# Side-chain requirements of a minibinder against adipose-secreted signaling protein

The target was the adipose-secreted signaling protein from Lophotrochozoa, represented by a sequence that may cover only one domain.

Target sequence: MAEASSHHKVRFEAVAVESHESDIVLMYADSRVDVHLGFLQINRHYELNFAIKDDLGEDLNFDPLQNLHARIMSYEPSEDGEGHNLVVEFHAHREKLIQERISVRGQAHPDKHLDIVLHARVLGKGKGTPALKNGIKCQQVDEDNDSDVTDWQGFD

The binder was a 63-residue miniprotein that met the target with two helices.

Starting binder sequence: RRRLRRRRRRLMERYWRRIVRAARRGAEEGDSHEAIQRILERLYPEFDRELDAIEAEAAAEAQ

The two are predicted to dock like this:
């Protein structure tokens, strides 16, 4: 009981893990949270909904284009006041292990930052359909765009 | 084949359980973030090797 209060007074001095087999894994250390998404499929865009713990204050400051494959689409302070709920778009653009970093700062505390590092093992075409963890939805599949050749009939 | 899809799924489930357990155990034992990350990063190449083996076996059986 009393042990939890002492760890909450320091920013991630010891590794803290939030996990459940049906959920993603968050691992906190220092000014970094590693978010393990599990297995995803190549050439898909996923919407990630998850909460992080942070002390950045309610308003965040970040470059929305810092990472074209992992983008914060929206955020709001958590109801318990301990961090933020994030909506992130993640593009599984490469096979095997992908690591994508998003850096954010507190708007009221510009010296406080957090690196959010997303980890996924991306399956190539035909390598199976993974069961997505809670908070992950497939939004869009990249497509071969055959329509880009629809008006080329003038090759005569 | 249906058997190939089942083996892949079971492999993914087994490795995810290993990832979760490794992260929890490392944190409980007070291991450093770097040590835990190193363990997790080694599990993915092991998964890749087993997936390759399953697919090679399935390809040989299709002959």
């Amino acid at each position: 009981m009393a042990e939890a209060s002492s760890h909450h007074k320091v920013r991630f001095e010891a590794v803290a893990v939030e996990s459940h087999e049906s959920d993603i894994v968050l691992m906190y250390a220092d000014s970094r949270v590693d978010v393990h998404l599990g297995f995803l499929q190549i050439n898909r865009h996923y919407e990630l909904n998850f909460a992080i713990k942070d002390d950045l204050g309610e308003d965040l400051n970040f470059d929305p284009l810092q990472n074209l494959h992992a983008r914060i689409m929206s955020y709001e302070p958590s109801e318990d006041g301990e961090g933020h709920n994030l909506v992130v778009e993640f593009h599984a653009h490469r096979e095997k292990l992908i690591q994508e970093r998003i850096s954010v700062r507190g708007q009221a505390h510009p010296d406080k930052h957090l690196d959010i590092v997303l980890h996924a093992r991306v399956l190539g075409k035909g390598k199976g359909t993974p069961a997505l963890k809670n908070g992950i939805k497939c939004q869009q599949v990249d497509e071969d765009n055959d329509s880009d050749v629809t008006d080329w009939q003038g090759f005569d | 084949r249906r058997r190939l899809r089942r083996r892949r799924r079971r492999l993914m489930e087994r490795y995810w359980r290993r990832i979760v357990r490794a992260a929890r155990r490392g944190a409980e034992e007070g291991d450093s973030h770097e040590a835990i990350q190193r363990i997790l990063e080694r599990l993915y190449p092991e998964f890749d090797r087993e997936l390759d083996a399953i697919e090679a076996e399935a390809a040989a059986e299709a002959q």

The site combined strands and loops. The target's strands supplied the nonpolar side chains V25, M27, F39, L97 and L123, interspersed with the polar D34, H36 and R121. Its loops supplied E21 and a stretch running from G126 to K133.

In the starting design, the binder's first helix placed M12 against the target's F39, L123 and P130, and W16 among the target's I24, V25, H36, G38 and K133. The second helix ran from H33, near the target's M27, through Y44, F47 and D48, around the target's R121, to E55, beside the target's K127.

All structures and outcomes described here were computed, and none was measured experimentally. Each trial introduced mutations into the binder that had ranked best up to that point, called the incumbent, and was compared with it.

## 1. R1→S

With R1→S, the design ranked about level with the starting binder. Neither arginine nor serine kept a steady contact with the target from this terminal loop position, which probably explained the indifference to charge and size. The binder's W16 lost its contact with the target's I24 at no apparent cost. The mutation was not retained.

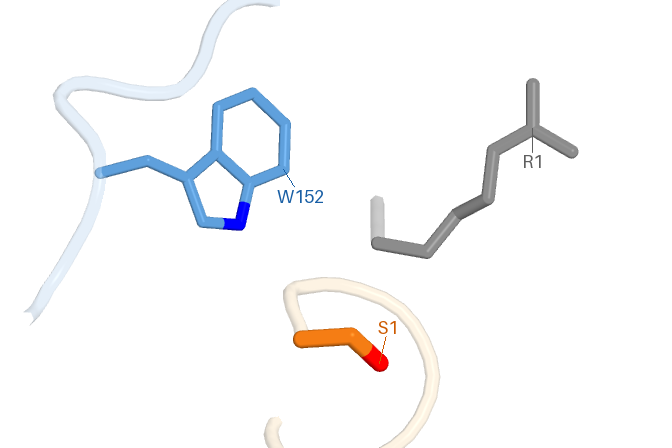
The R1→S mutation near the target's W152, with the old side chain in gray, the new one in orange and target residues in blue. The close-ups each come from a single predicted structure, whose polar contacts are dashed; the description keeps to bonds found in a majority of the models.

## 2. R17→A + I36→V + F47→W

The combination R17→A + I36→V + F47→W ranked far lower. The binder's position 17 had no steady partner before or after. At position 36, the shorter valine still reached the target's M27 but no longer V15. At position 47, tryptophan kept the target's F39 and R121 but lost L123, suggesting that the larger ring fitted less well than phenylalanine.

The first helix also gained some contacts and lost others, including the hydrogen bond from R8 to the backbone of the target's G126. No single mutation could be blamed, and all were discarded.

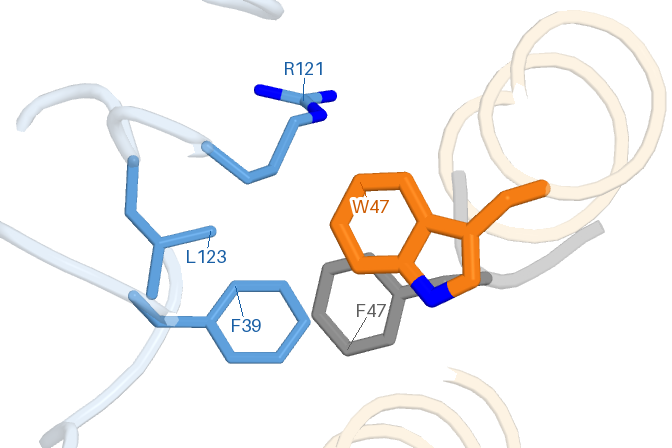
The F47→W mutation with the target's F39, R121 and L123.

## 3. A23→F + D31→K + Y44→D

Predicted binding was weaker with A23→F + D31→K + Y44→D. The binder's Y44 had rested against the target's L97 and R121. Aspartate formed a salt bridge with R121 but gave up L97, so an ion pair may have been a poor substitute for a broad ring. In the first helix, position 23 exchanged the target's V17 for H36, while loop position 31 lost a marginal contact with the target's V15.

The pose also shifted, drawing the binder's R8 away from the target's G126 and K127, which further obscured the cause. The starting design remained the incumbent.

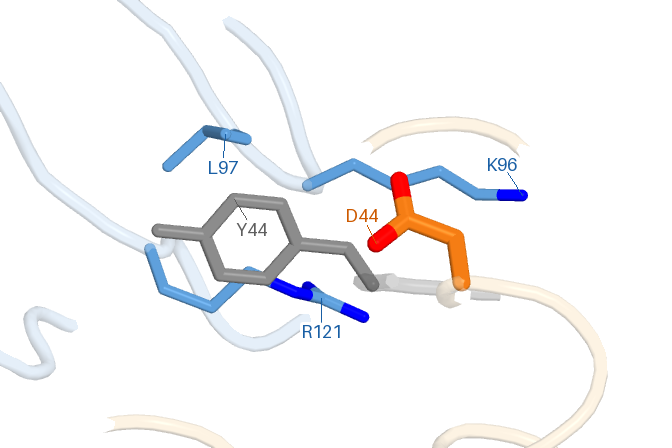
The Y44→D mutation with the target's K96, L97 and R121, the old binder being superimposed on the new pose.

## 4. R17→Y + D48→N + E55→R

The calculation strongly disfavored R17→Y + D48→N + E55→R. The variant could not be placed reliably on the target, so only the former contacts offered guidance. The binder's R17 had had no steady partner, but D48 had formed a salt bridge with the target's R121, and E55 had lain against the target's K127. Neutralizing one acid and reversing the other plausibly spoiled the match to this basic region. The set was rejected.

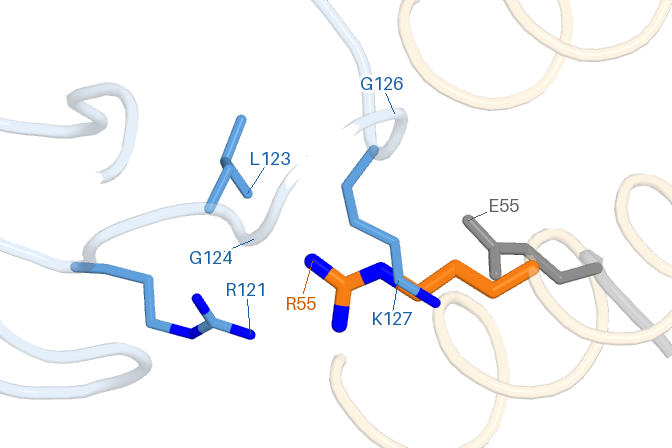
The E55→R mutation with the target's R121, L123 and K127, the variant being superimposed on the earlier design's pose.

## 5. E55→L

On its own, E55→L ranked lower. Leucine touched the target's K127, as glutamate had, but the pose shifted, and the binder's L51 and D52 also engaged that lysine, the latter through a salt bridge. These additions did not translate into a better result. The contacts gave no clear explanation, although an acid at position 55 may have complemented the lysine better than a hydrocarbon did. Glutamate was kept.

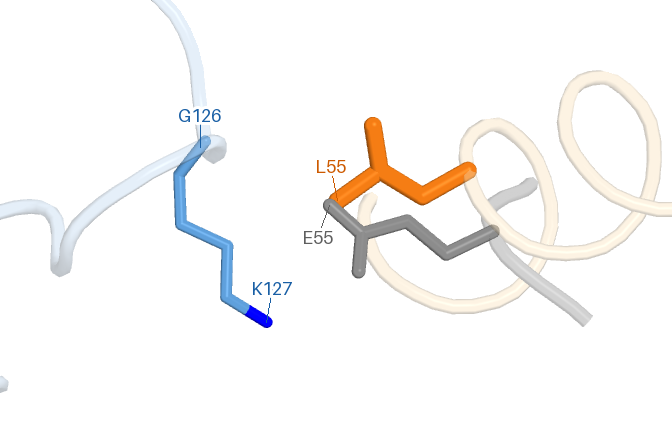
The E55→L mutation with the target's G126 and K127.

## 6. R1→S + R8→L + M12→P

The modelled interface improved with R1→S + R8→L + M12→P, and this variant became the incumbent. The binder's position 1 remained out of contact. Leucine at position 8 still lay against the target's K127, though without arginine's hydrogen bond to the G126 backbone. Proline at position 12 kept the target's F39 but lost L123 and P130, while the binder's Y15 gained a contact with F39.

The contacts alone did not account for the gain. Removing a positive charge beside a lysine may have helped, and proline, which usually strains a helix, may have altered how the first helix lay. Since R1→S had been neutral alone, the other mutations were the likelier contributors, but they were not separated.

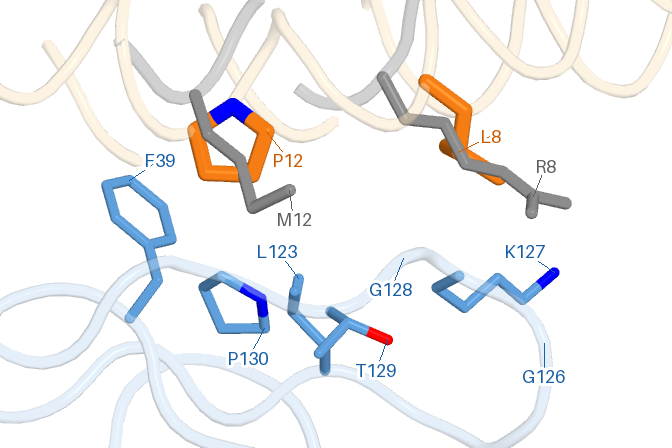
The M12→P and R8→L mutations with the target's F39, L123, G126, K127 and P130.

## 7. P12→K

Predicted binding weakened with P12→K. The longer side chain reached the target's L123 as well as F39, but the pose shifted. The binder's W16 lost the target's I24, its H33 lost M27, and its R24 lost a hydrogen bond to the backbone of the target's S19. A charged amine was probably ill suited to this nonpolar patch, and proline stayed.

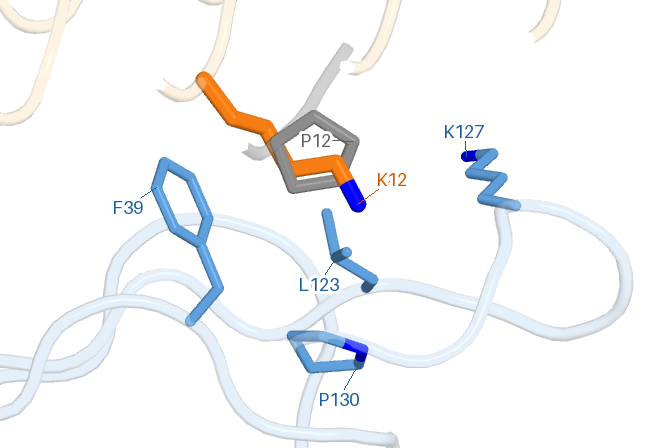
The P12→K mutation with the target's F39, L123, K127 and P130.

## 8. H33→D + Q37→E + D48→K

The variant H33→D + Q37→E + D48→K ranked far below the incumbent. No dependable model of its complex emerged. Previously, the binder's H33 had hydrogen-bonded to the target's D34, and Q37 had touched D34 and hydrogen-bonded to the target's H36.

The mutations would therefore have put two acids beside an aspartate, and a lysine in place of the salt-bridge partner of the target's R121. Repulsion at either location could have explained the result. None of the mutations was carried forward.

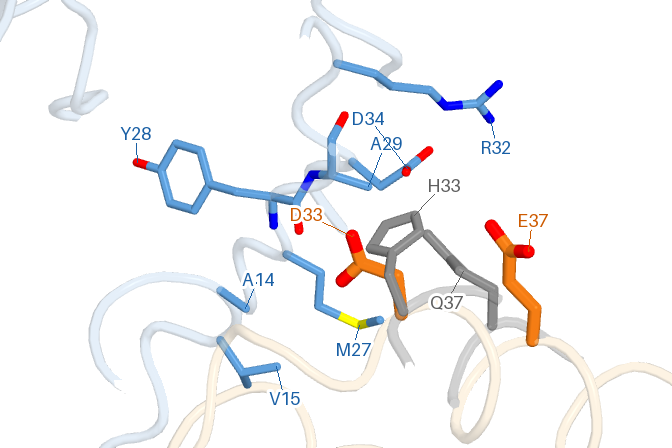
The H33→D and Q37→E mutations with the target's M27, A29, R32 and D34, the variant being superimposed on the earlier design's pose.

## 9. W16→F

The single mutation W16→F made predicted binding much weaker. The binder's tryptophan had contacted the target's E21, I24, V25, H36, G38 and K133 and had hydrogen-bonded to the E21 backbone. With phenylalanine, the binder's placement became too uncertain to interpret. The smaller ring offered less surface and no hydrogen-bond donor, so the indole appeared to be an anchor, and it was retained.

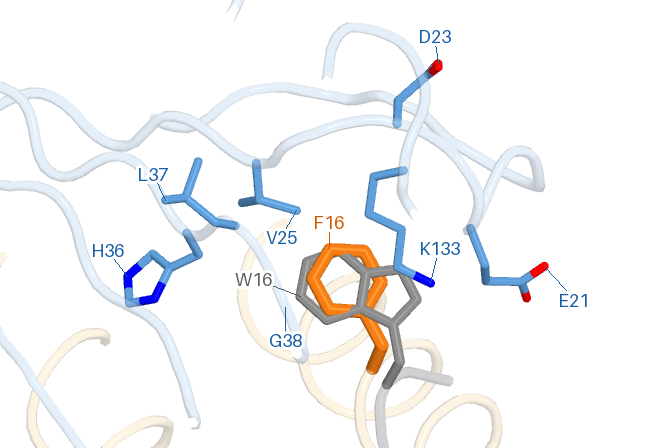
The W16→F mutation with the target's E21, V25, H36, G38 and K133.

## 10. P45→G

P45→G was favored by the calculation and gave a new incumbent. Neither residue at this position in the second helix made steady contact with the target. Elsewhere, the binder's H33 lost the target's Y28, and its Q37 lost the hydrogen bond to the target's H36, so the contacts did not explain the improvement. Removing a mid-helix proline may have relieved a distortion next to the binder's Y44, F47 and D48.

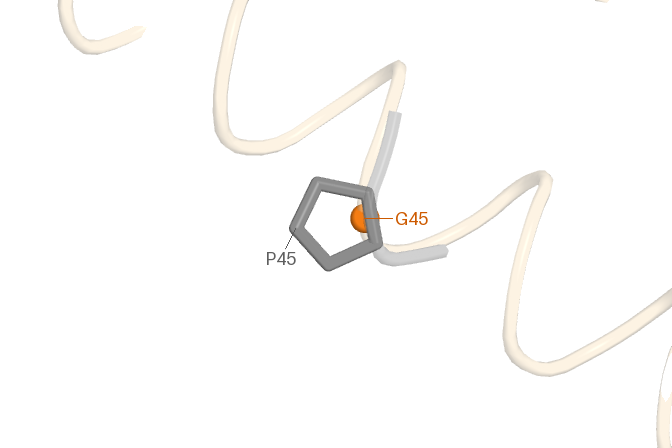
The P45→G mutation, with no target residue close enough to be drawn.

## 11. D52→E

D52→E left the ranking essentially unchanged. The binder's aspartate had had no steady partner, and the longer glutamate only grazed the target's K96. The pose shifted, bringing the binder's V20 against the target's E21 and its L51 against K127, with no net benefit. Either acid seemed acceptable at this edge of the interface, and the incumbent stood.

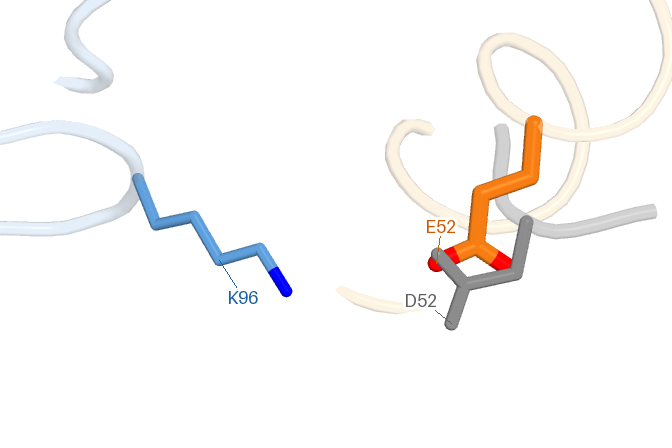
The D52→E mutation with the target's K96.

## 12. W16→F

Introduced into the incumbent carrying G45, W16→F again ranked far lower. This time the model showed phenylalanine against the target's V25, G38, F39 and K133, but without tryptophan's contacts to E21, I24 and H36 or its backbone hydrogen bond. Gains along the binder's second helix did not compensate. Aromatic character alone thus seemed insufficient, although the roles of ring size and hydrogen bonding could not be distinguished. Tryptophan was kept.

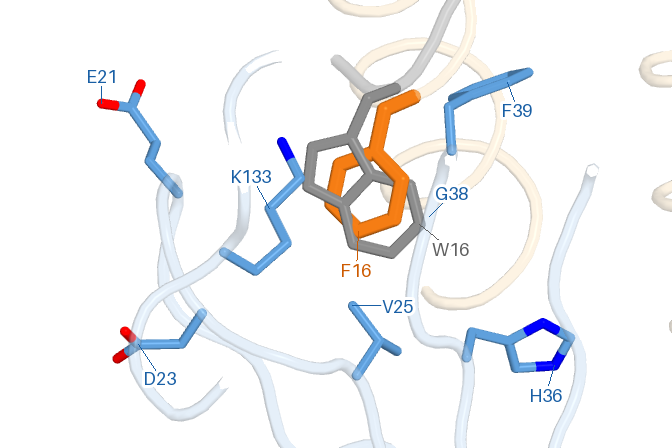
The W16→F mutation with the target's E21, V25, H36, G38, F39 and K133.

## 13. R17→Y + I36→F + Y44→M

Predicted binding was about the same with R17→Y + I36→F + Y44→M. Tyrosine at the binder's position 17 touched the target's E21, as arginine did in the incumbent. Phenylalanine at position 36 kept the target's M27 and added H36. Methionine at position 44 lost tyrosine's hydrogen bond to the target's H36, but kept L97 and R121 and added F39.

The binder's E13 also lost a salt bridge with the target's K133. Added nonpolar contact may have balanced the lost polar interactions. The incumbent was unchanged.

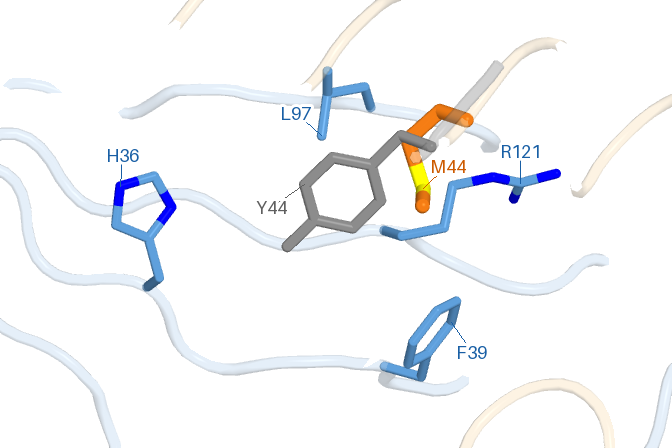
The Y44→M mutation with the target's H36, F39, L97 and R121.

## 14. R9→Y + P12→N + F47→E

The modelled interface deteriorated sharply with R9→Y + P12→N + F47→E. Tyrosine at the binder's previously unengaged position 9 reached the target's A131. Asparagine at position 12 kept the target's F39 but lost P130, which proline touched in this incumbent.

Glutamate at position 47 also kept only F39, losing the target's L123 and R121 despite its complementary charge to the arginine. Placing polar groups against the nonpolar patch was a plausible cause, and the set was discarded.

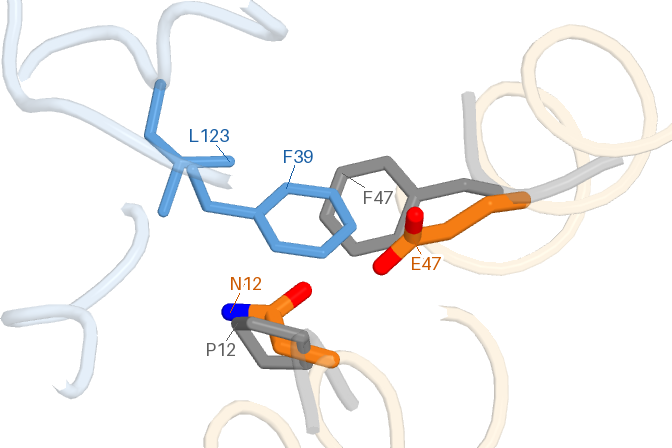
The F47→E and P12→N mutations with the target's F39 and L123, the old binder being superimposed on the new pose.

## 15. R9→L + R17→K + Y44→M

The calculation disfavored R9→L + R17→K + Y44→M. The binder's position 9 remained without a steady partner, and lysine at position 17 preserved the contact with the target's E21. Methionine at position 44 touched the target's F39 and R121, but lost both L97 and the hydrogen bond to H36.

In trial 13, the same methionine had kept L97 and the design had held its rank, so its effect may have depended on the accompanying mutations. The incumbent was retained.

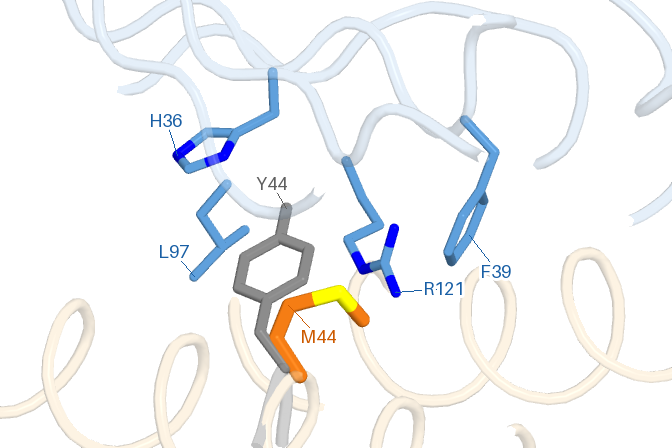
The Y44→M mutation with the target's H36, F39, L97 and R121.

## 16. P12→G + R21→F + F47→H

With P12→G + R21→F + F47→H, the design ranked lower. Glycine at the binder's position 12 only brushed the target's F39 and P130, and position 21 lost a faint contact with the target's E21. Histidine at position 47 kept the target's F39 and L123 but lost R121.

The pose shifted, and the salt bridge between the binder's E13 and the target's K133 disappeared. Thinner nonpolar coverage around F39 may again have been responsible. These mutations were not adopted.

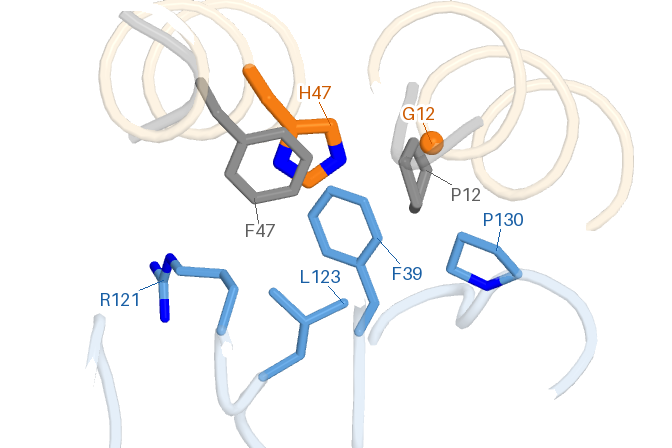
The F47→H and P12→G mutations with the target's F39, R121, L123 and P130.

## 17. R9→E + H33→L + Q37→L

Predicted binding was stronger with R9→E + H33→L + Q37→L, and the set was adopted. Unlike arginine, glutamate at the binder's position 9 lay against the target's G128 and hydrogen-bonded to the T129 backbone. Leucine at position 33 gave up histidine's hydrogen bond to the target's D34, but kept A29 and added M27 and R32. Leucine at position 37 rested against D34, which glutamine had only skimmed.

Although the binder's I36 lost the target's M27, the leucines appeared to cover these strands well, while the glutamate suited a lysine-bearing loop. Their separate contributions were not established.

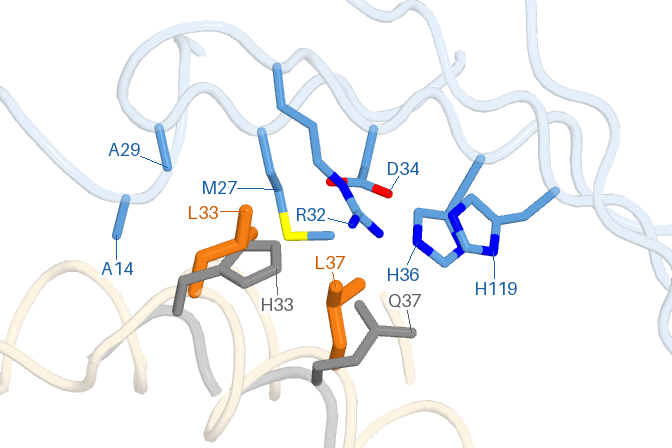
The H33→L and Q37→L mutations with the target's M27, A29, R32, D34 and H36.

## The final design and the target's preferences

The best design overall was that of trial 17, which carried R1→S + R8→L + R9→E + M12→P + H33→L + Q37→L + P45→G. It ranked far above the starting binder, and its interface was predicted with confidence.

Final binder sequence: SRRLRRRLERLPERYWRRIVRAARRGAEEGDSLEAILRILERLYGEFDRELDAIEAEAAAEAQ

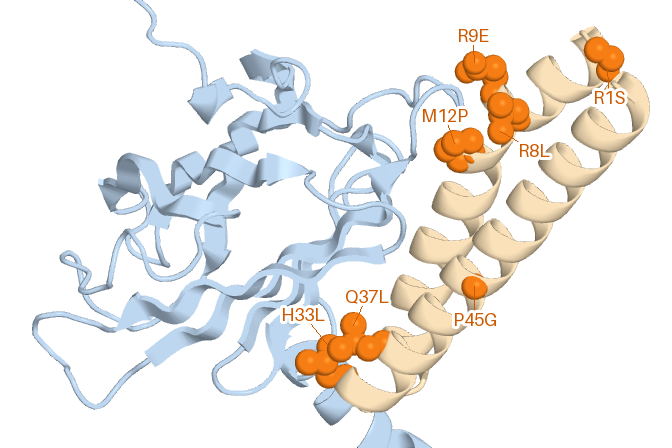
The final complex, with the target in pale blue, the binder in pale orange and the side chains that differ from the start shown as orange spheres.

The predictions most clearly favored tryptophan at binder position 16, lying among the target's V25, H36 and G38 and hydrogen-bonding to the E21 backbone. Around the target's F39, they favored proline at binder position 12 and phenylalanine at 47, although alternatives at 47 were tested only in combinations. Tyrosine at binder position 44 spanned the target's H36, L97 and R121, with methionine tolerated in one setting. Leucines at binder positions 33 and 37 belonged to the favored arrangement over the target's M27, A29 and D34.

Toward the target's basic residues, the favored binder presented acids: E13 to K133, D48 to R121 and E55 to K127. Its L8 and E9 lay along the target's loop from K127 to T129. Away from the contact surface, glycine was preferred to proline at binder position 45.

The calculations argued directly against phenylalanine at binder position 16, lysine at 12 and leucine at 55. Less directly, from combined mutations, they argued against polar or bulkier replacements at 47, aspartate at 44, acids facing the target's D34, and removal of the acid facing the target's R121.